Mutating a minibinder against a Clostridium transcriptional regulator

The target sequence: MFSNLKTLRIDNSISVDQMKDLLGLKTKAAYYKKESGSVKFTLHEAKKISDFFKLSIEQIFFDSHVPNKNYNTII

The starting binder sequence: MTIKKAKIIIQDKKDEISILKADYNAAVARGEGGKAAARRIRARIRQLKAEIVEDTKTLRDLIWMKENGLSNDDN

Here is the predicted structure of the unmutated complex.
Amino acid sequence: MFSNLKTLRIDNSISVDQMKDLLGLKTKAAYYKKESGSVKFTLHEAKKISDFFKLSIEQIFFDSHVPNKNYNTII
Amino acid sequence: MTIKKAKIIIQDKKDEISILKADYNAAVARGEGGKAAARRIRARIRQLKAEIVEDTKTLRDLIWMKENGLSNDDN
């Protein structure tokens, strides 16, 4: 389950139809299966989502509170 | 909360029900080996339908408030 992605989509009032079209998927079900983690996103799809939300792949698809101290955009 | 966000939440649940109906039919088609899965899927569908009823009441209240000048909903 990609909880951050679902939260971002809902908080920005983005429908699954819009995400389906963004990724070139044929059905809403195909998108829901990817968002739920049942089917993998391709790297190309992850890049499109990253560009759309203007957030890094790490911020969208991984724990947004990364413990890595090399992350230097804290301000 | 906005009217647009509330509509997205409801539509997501409706879409999940549509996917679960297909999963239910597949579970039933397995016969005896699929009965436990079919019961779980039916219970999930019932829960989602109950949630949609409540979410729809919330959406109607939000719309009524906007139409009567009681909210600053941007949608």

The target was a helix-turn-helix transcriptional regulator from Clostridium, or possibly one domain of it, and the binder was a 75-residue minibinder. The binder's first helix lay across two stretches of the target, one running from Arg9 through a loop at Ser13, Ile14 and Ser15, the other a helical patch bearing Lys28, Ala29 and Tyr32.

Every structure and outcome here came from computation, not from an assay. Each variant was compared with the best design so far, the parent sequence, and its mutations were kept only if it did better.

Grafting Asp15 to Leu onto the starting binder greatly improved its predicted grip. The aspartate, on the first helix, had formed a salt bridge with target Lys28 and a hydrogen bond to target Tyr32. Leucine gave up those bonds, still packed against both residues and reached target Val16, suggesting that this patch suited a nonpolar side chain. Nearby, binder Glu16 replaced binder Asp12 as a hydrogen-bond partner of Tyr32, Asp12 gained a salt bridge to target Lys6, and binder Lys5 lost its bridge to target Asp11. This became the parent sequence.

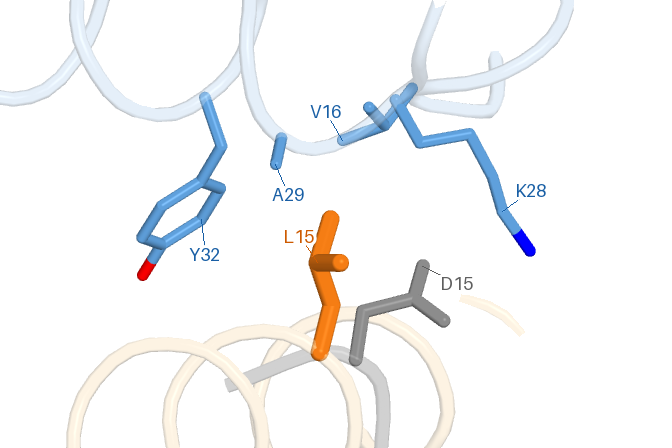
Asp15 to Leu, with the old side chain in gray, the new one in orange, and target Val16, Lys28, Ala29 and Tyr32 in blue. In every panel, a dashed line is a polar contact in that particular model; the description keeps to bonds found in a majority of the models.

With Lys5 to Gln and Asp61 to Arg, the binder was predicted to bind more strongly. Lys5 had rested against target Asp11, whereas glutamine hydrogen-bonded to the backbone of target Ile10 and Asp11 and touched Ser13. Position 61, on the binder's second helix, made no lasting contact either way. The backbone bonds were a plausible explanation, but neither mutation was tested alone. Both were carried forward.

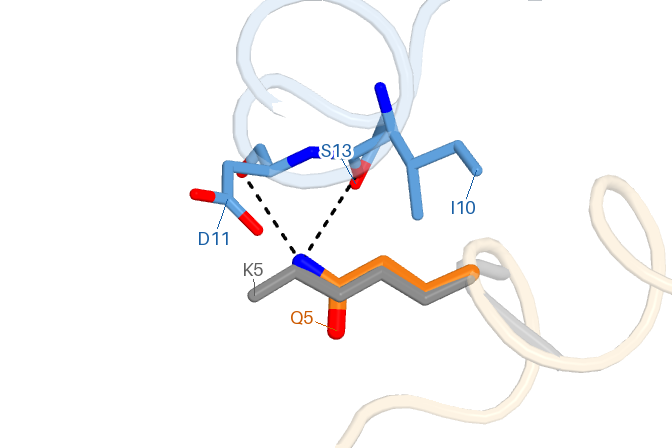
Lys5 to Gln beside target Ile10, Asp11 and Ser13.

When the binder took on Glu16 to Lys, the result was a large loss of predicted binding. Glutamate had packed against target Tyr32 and hydrogen-bonded to it, while the variant had no reliable placement. Lysine reversed the charge and could not accept a hydrogen bond, either of which may have mattered.

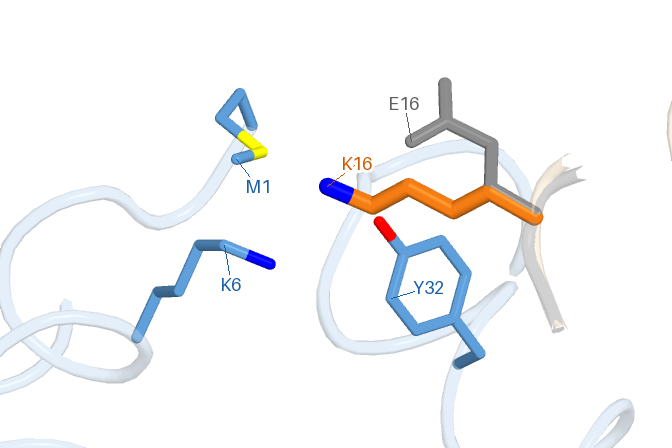
Glu16 to Lys laid onto the earlier pose, with target Met1, Lys6 and Tyr32.

The variant pairing Ile8 to Glu with Asp12 to Glu fell far short of the parent sequence in the predictions. Ile8 had covered the target's Ser13 to Ser15 loop, and Asp12 had formed salt bridges with target Lys6 and Arg9. The new complex was too uncertain to interpret, and the blame could not be divided.

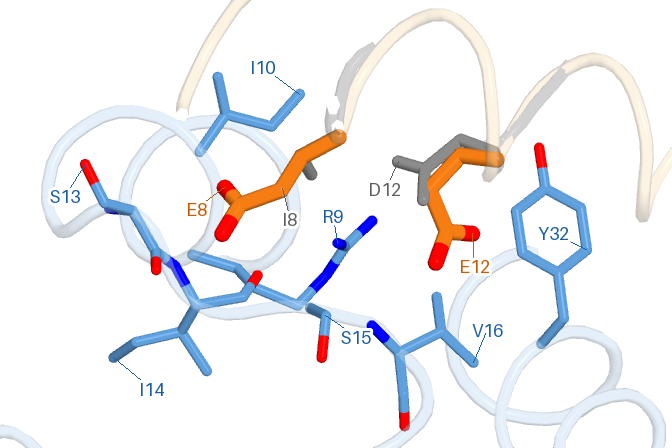
Ile8 to Glu and Asp12 to Glu laid onto the earlier pose, near target Arg9, Ser13, Ile14, Ser15 and Tyr32.

Asp12 to Gln sent predicted affinity sharply down. No convincing bound arrangement emerged. Glutamine is longer and neutral, so it probably could not replace aspartate's pairing with the positive charges of target Lys6 and Arg9.

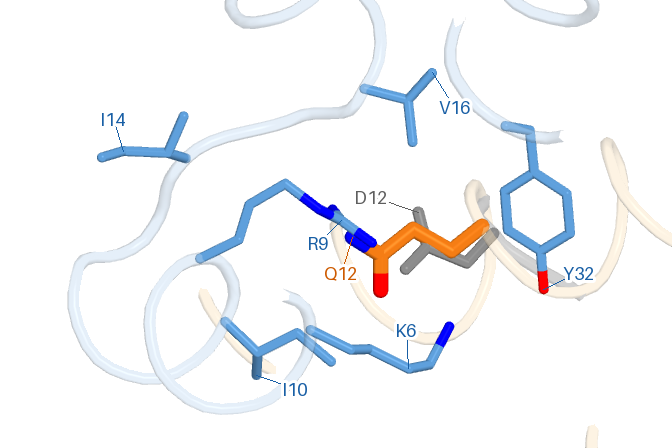
Asp12 to Gln laid onto the earlier pose, near target Lys6, Arg9 and Tyr32.

Introducing Ile8 to Asn greatly loosened the modelled grip. The binder could no longer be placed with confidence. Asparagine is close to isoleucine in size but polar, suggesting that the target loop around Ile14 needed a nonpolar partner.

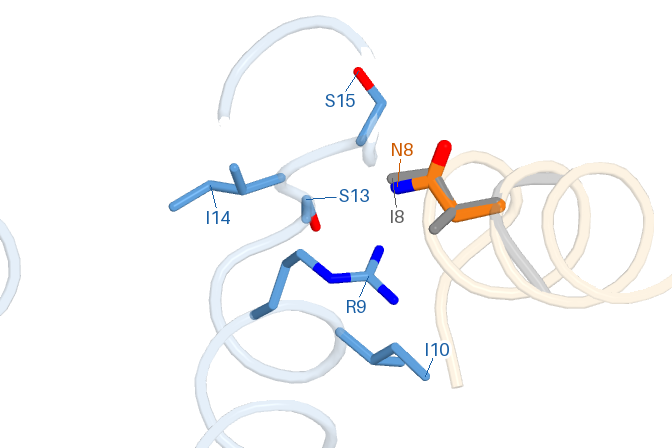
Ile8 to Asn laid onto the earlier pose, near target Ser13, Ile14 and Ser15.

With Met65 to Arg, the binder was expected to bind more strongly. Neither side chain at this second-helix position made steady contact with the target, so the contacts did not explain the gain. The mutation joined the parent sequence.

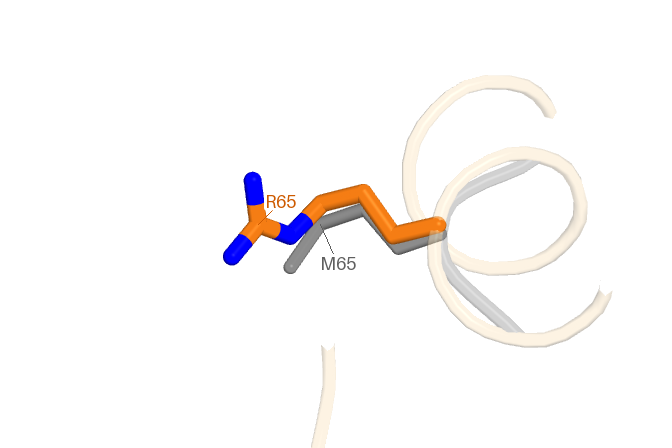
Met65 to Arg, with the old binder laid onto the new pose and no target residue close enough to draw.

Adopting Asp12 to Glu and Leu15 to Phe brought a large loss of computed binding. Glu12 kept the salt bridge to target Arg9 but not Lys6, and hydrogen-bonded to the backbone of target Val16. Phe15 lacked leucine's contact with Val16. The binder shifted, and its Ile8 came away from target Ile14 and Ser15. Either larger side chain might have disturbed the fit.

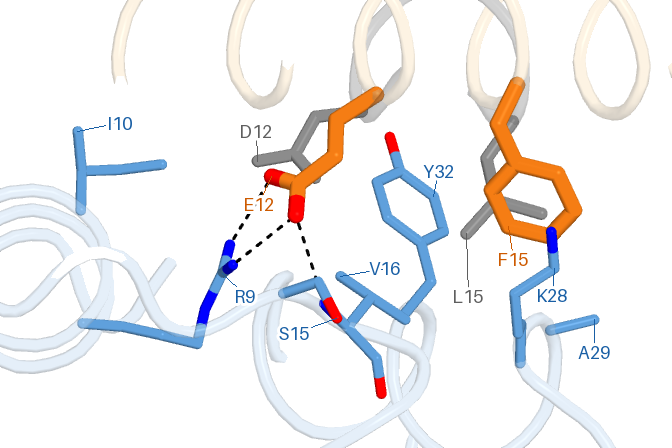
Asp12 to Glu and Leu15 to Phe near target Arg9, Val16, Lys28, Ala29 and Tyr32.

The Asp12 to Ile variant was predicted to perform far below the parent sequence. It had no dependable pose. Aspartate had sat near the like charge of target Glu35, but its salt bridges to target Lys6 and Arg9 apparently outweighed any repulsion.

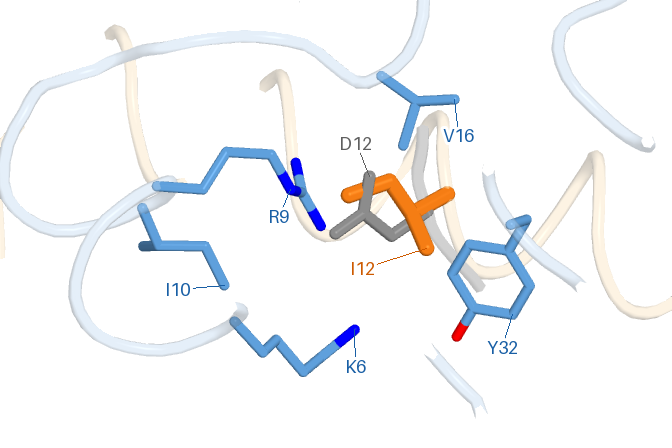
Asp12 to Ile laid onto the earlier pose, near target Lys6, Arg9 and Tyr32.

For Gln5 to Tyr, computed affinity dropped steeply. Glutamine had bonded to the target backbone at Ile10 and Asp11, and with tyrosine the binder's position became uncertain. A bulky, rigid ring may have been unable to reproduce that geometry.

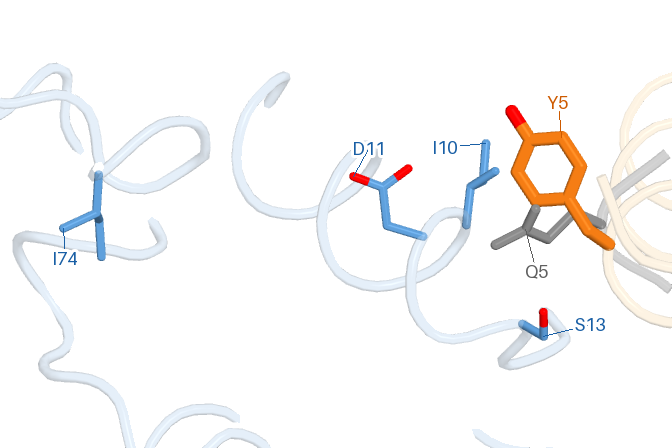
Gln5 to Tyr with target Ile10, Asp11, Ser13 and Ile74.

Putting Gln11 to Lys into the parent sequence greatly weakened its predicted hold. Glutamine had only grazed target Ser15, and lysine found no steady partner. Binder Asp12 also lost its packing against target Tyr32 and its closeness to Glu35, but these small changes did not readily explain so large a drop.

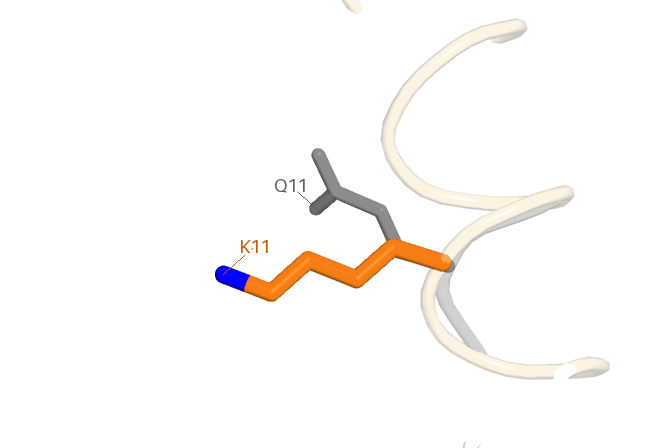
Gln11 to Lys, with the old binder laid onto the new pose.

With Leu15 to Asp, the binder was predicted to bind much less strongly. This reversal restored the salt bridge to target Lys28 and the hydrogen bond to Tyr32, but gave up packing against target Val16 and Ala29. Binder Asp12 lost its bridge to target Lys6, and binder Glu16 its bond to Tyr32. Leucine thus seemed to help both directly and by supporting its neighbors' contacts.

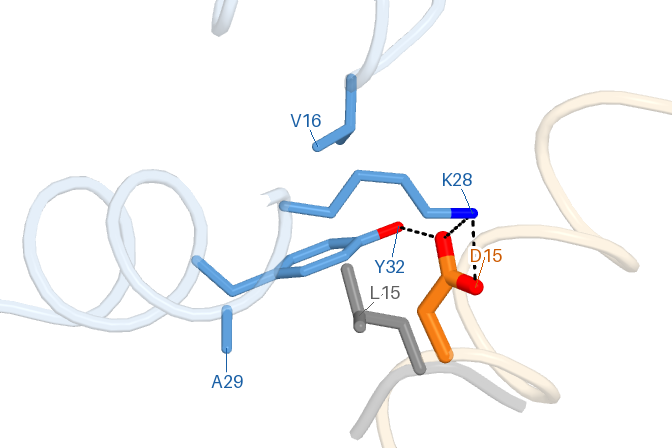
Leu15 to Asp beside target Val16, Lys28, Ala29 and Tyr32.

When the binder took on Met1 to Gln and Ile8 to Asp, the result was a large loss of modelled binding. Position 1, at the binder's tip, had no lasting target contact before or after. Aspartate lost isoleucine's packing against the target's Ser13 to Ser15 loop, and the binder settled in a different pose. The two mutations were not separated, but the result matched those of the other polar replacements for Ile8.

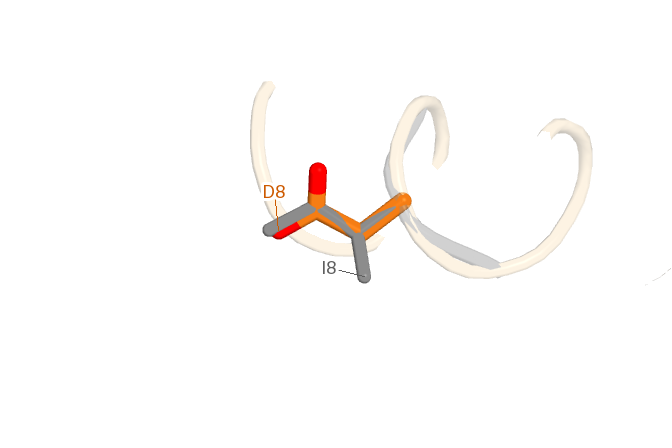
Ile8 to Asp, with the old binder laid onto the new pose and no target residue near enough to draw.

The variant carrying Met1 to Phe and Glu16 to Ala underperformed the parent sequence in the predictions. Phenylalanine reached target Tyr71, whereas methionine had made no lasting contact. Alanine still touched target Tyr32 but lost the hydrogen bond. That was a plausible cause, though neither mutation was tried alone.

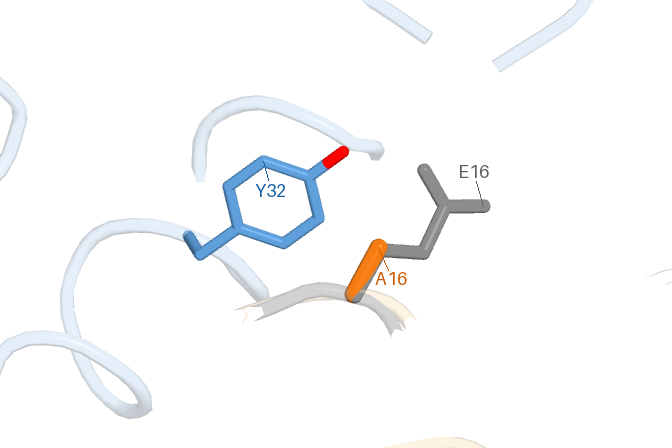
Glu16 to Ala beside target Tyr32, with the old binder laid onto the new pose.

Lys4 to Asp lowered predicted affinity by a wide margin. Lysine, early in the first helix, had leaned against target Ser13. Aspartate found no steady partner, and the binder docked differently. Either the shorter reach or the reversed charge could have been responsible.

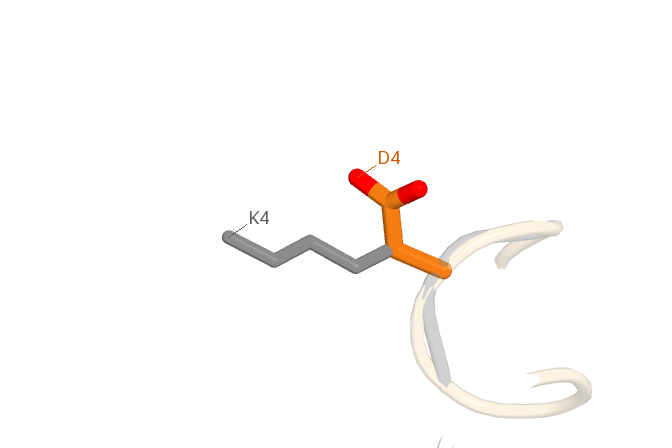
Lys4 to Asp, with the old binder laid onto the new pose.

Grafting Gln5 to Lys and Leu15 to Asp onto the parent sequence greatly loosened its computed grip. Lysine only brushed target Ile10, Asp11 and Ser13, without glutamine's backbone bonds. Aspartate again traded packing against target Val16 and Ala29 for polar bonds to Lys28 and Tyr32. Binder Asp12 lost its bridge to target Lys6 and replaced binder Glu16 in bonding to Tyr32. Because Leu15 to Asp had caused a large drop by itself, the lysine's share was unclear.

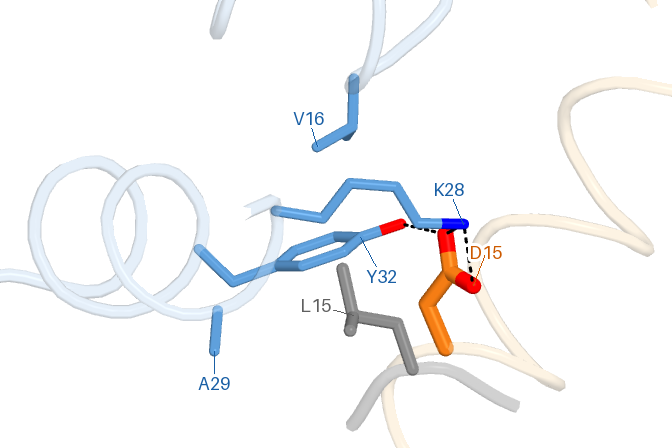
Leu15 to Asp with target Val16, Lys28, Ala29 and Tyr32.

With Ile9 to Glu, the binder was expected to bind much less strongly. Isoleucine had packed against target Ile10, one nonpolar side chain against another. Glutamate kept no regular contact and the binder took up another pose, suggesting that a charge was a poor match for that surface.

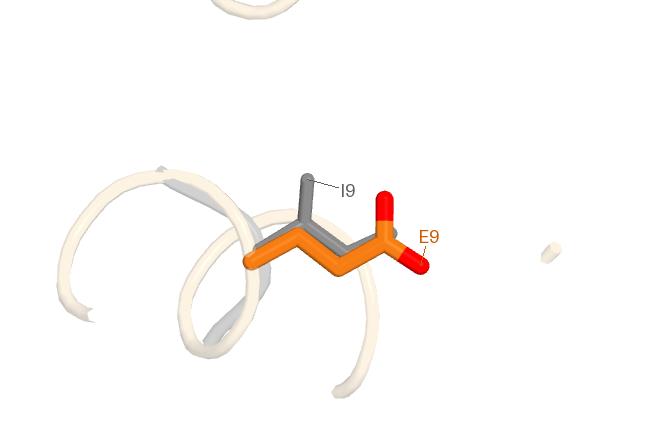
Ile9 to Glu, with the old binder laid onto the new pose.

Combining Gln5 to Asn with Ile9 to Pro resulted in a large loss of predicted binding. The binder sat differently, and both positions lost their contacts around target Ile10. Asparagine may have been too short to reach the target backbone, and proline tends to break helices, so either could have contributed.

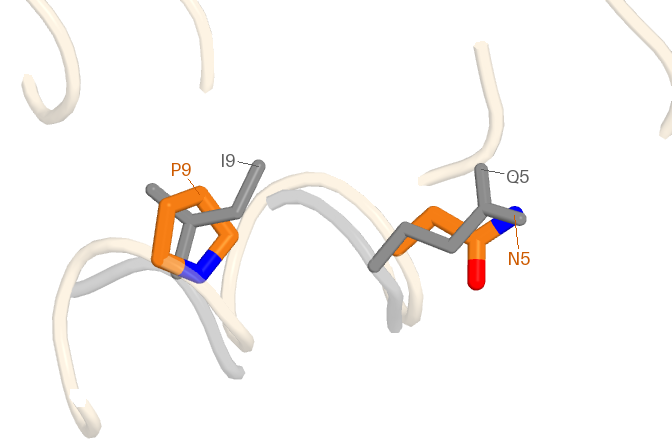
Gln5 to Asn and Ile9 to Pro, with the old binder laid onto the new pose.

The best design overall carried Lys5 to Gln, Asp15 to Leu, Asp61 to Arg and Met65 to Arg. It was predicted to bind far better than the starting binder, and its interface was modelled with confidence.

The final binder sequence: MTIKQAKIIIQDKKLEISILKADYNAAVARGEGGKAAARRIRARIRQLKAEIVEDTKTLRRLIWRKENGLSNDDN

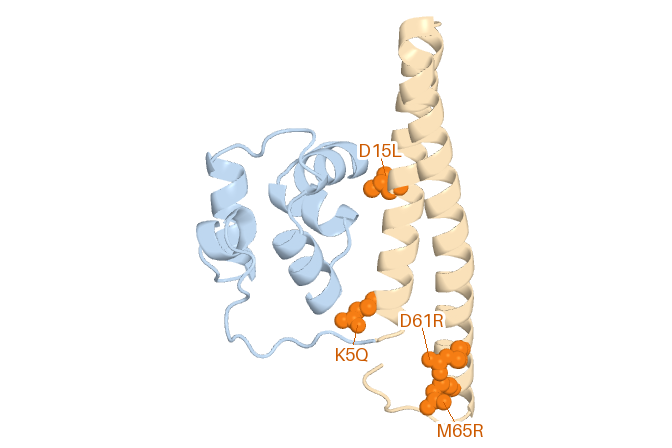
The final complex, with the target in pale blue, the binder in pale orange and the side chains that differ from the start as orange spheres.

Taken together, the predictions favored an interface carried by one face of the binder's first helix, with nonpolar side chains of moderate size at its center. Binder Ile8 covered the target's Ser13 to Ser15 loop, binder Ile9 met target Ile10, and binder Leu15 lay against target Val16, Lys28, Ala29 and Tyr32. Binder Ile19, which was never varied, extended that packing over target Ala29, Tyr32 and Lys33.

Around these, the predictions favored specific polar partners: a short acidic side chain at binder position 12 for target Lys6 and Arg9, glutamate at 16 for target Tyr32, and glutamine at 5 for the target backbone at Ile10 and Asp11. They also favored keeping binder Lys4 and Gln11 despite their light contacts, and arginine at 65 for reasons the contacts did not reveal. They went against polar or charged side chains at 8 and 9, neutral replacements at 12, tyrosine at 5 and lysine at 16, and against aspartate at 15 even though it made a salt bridge.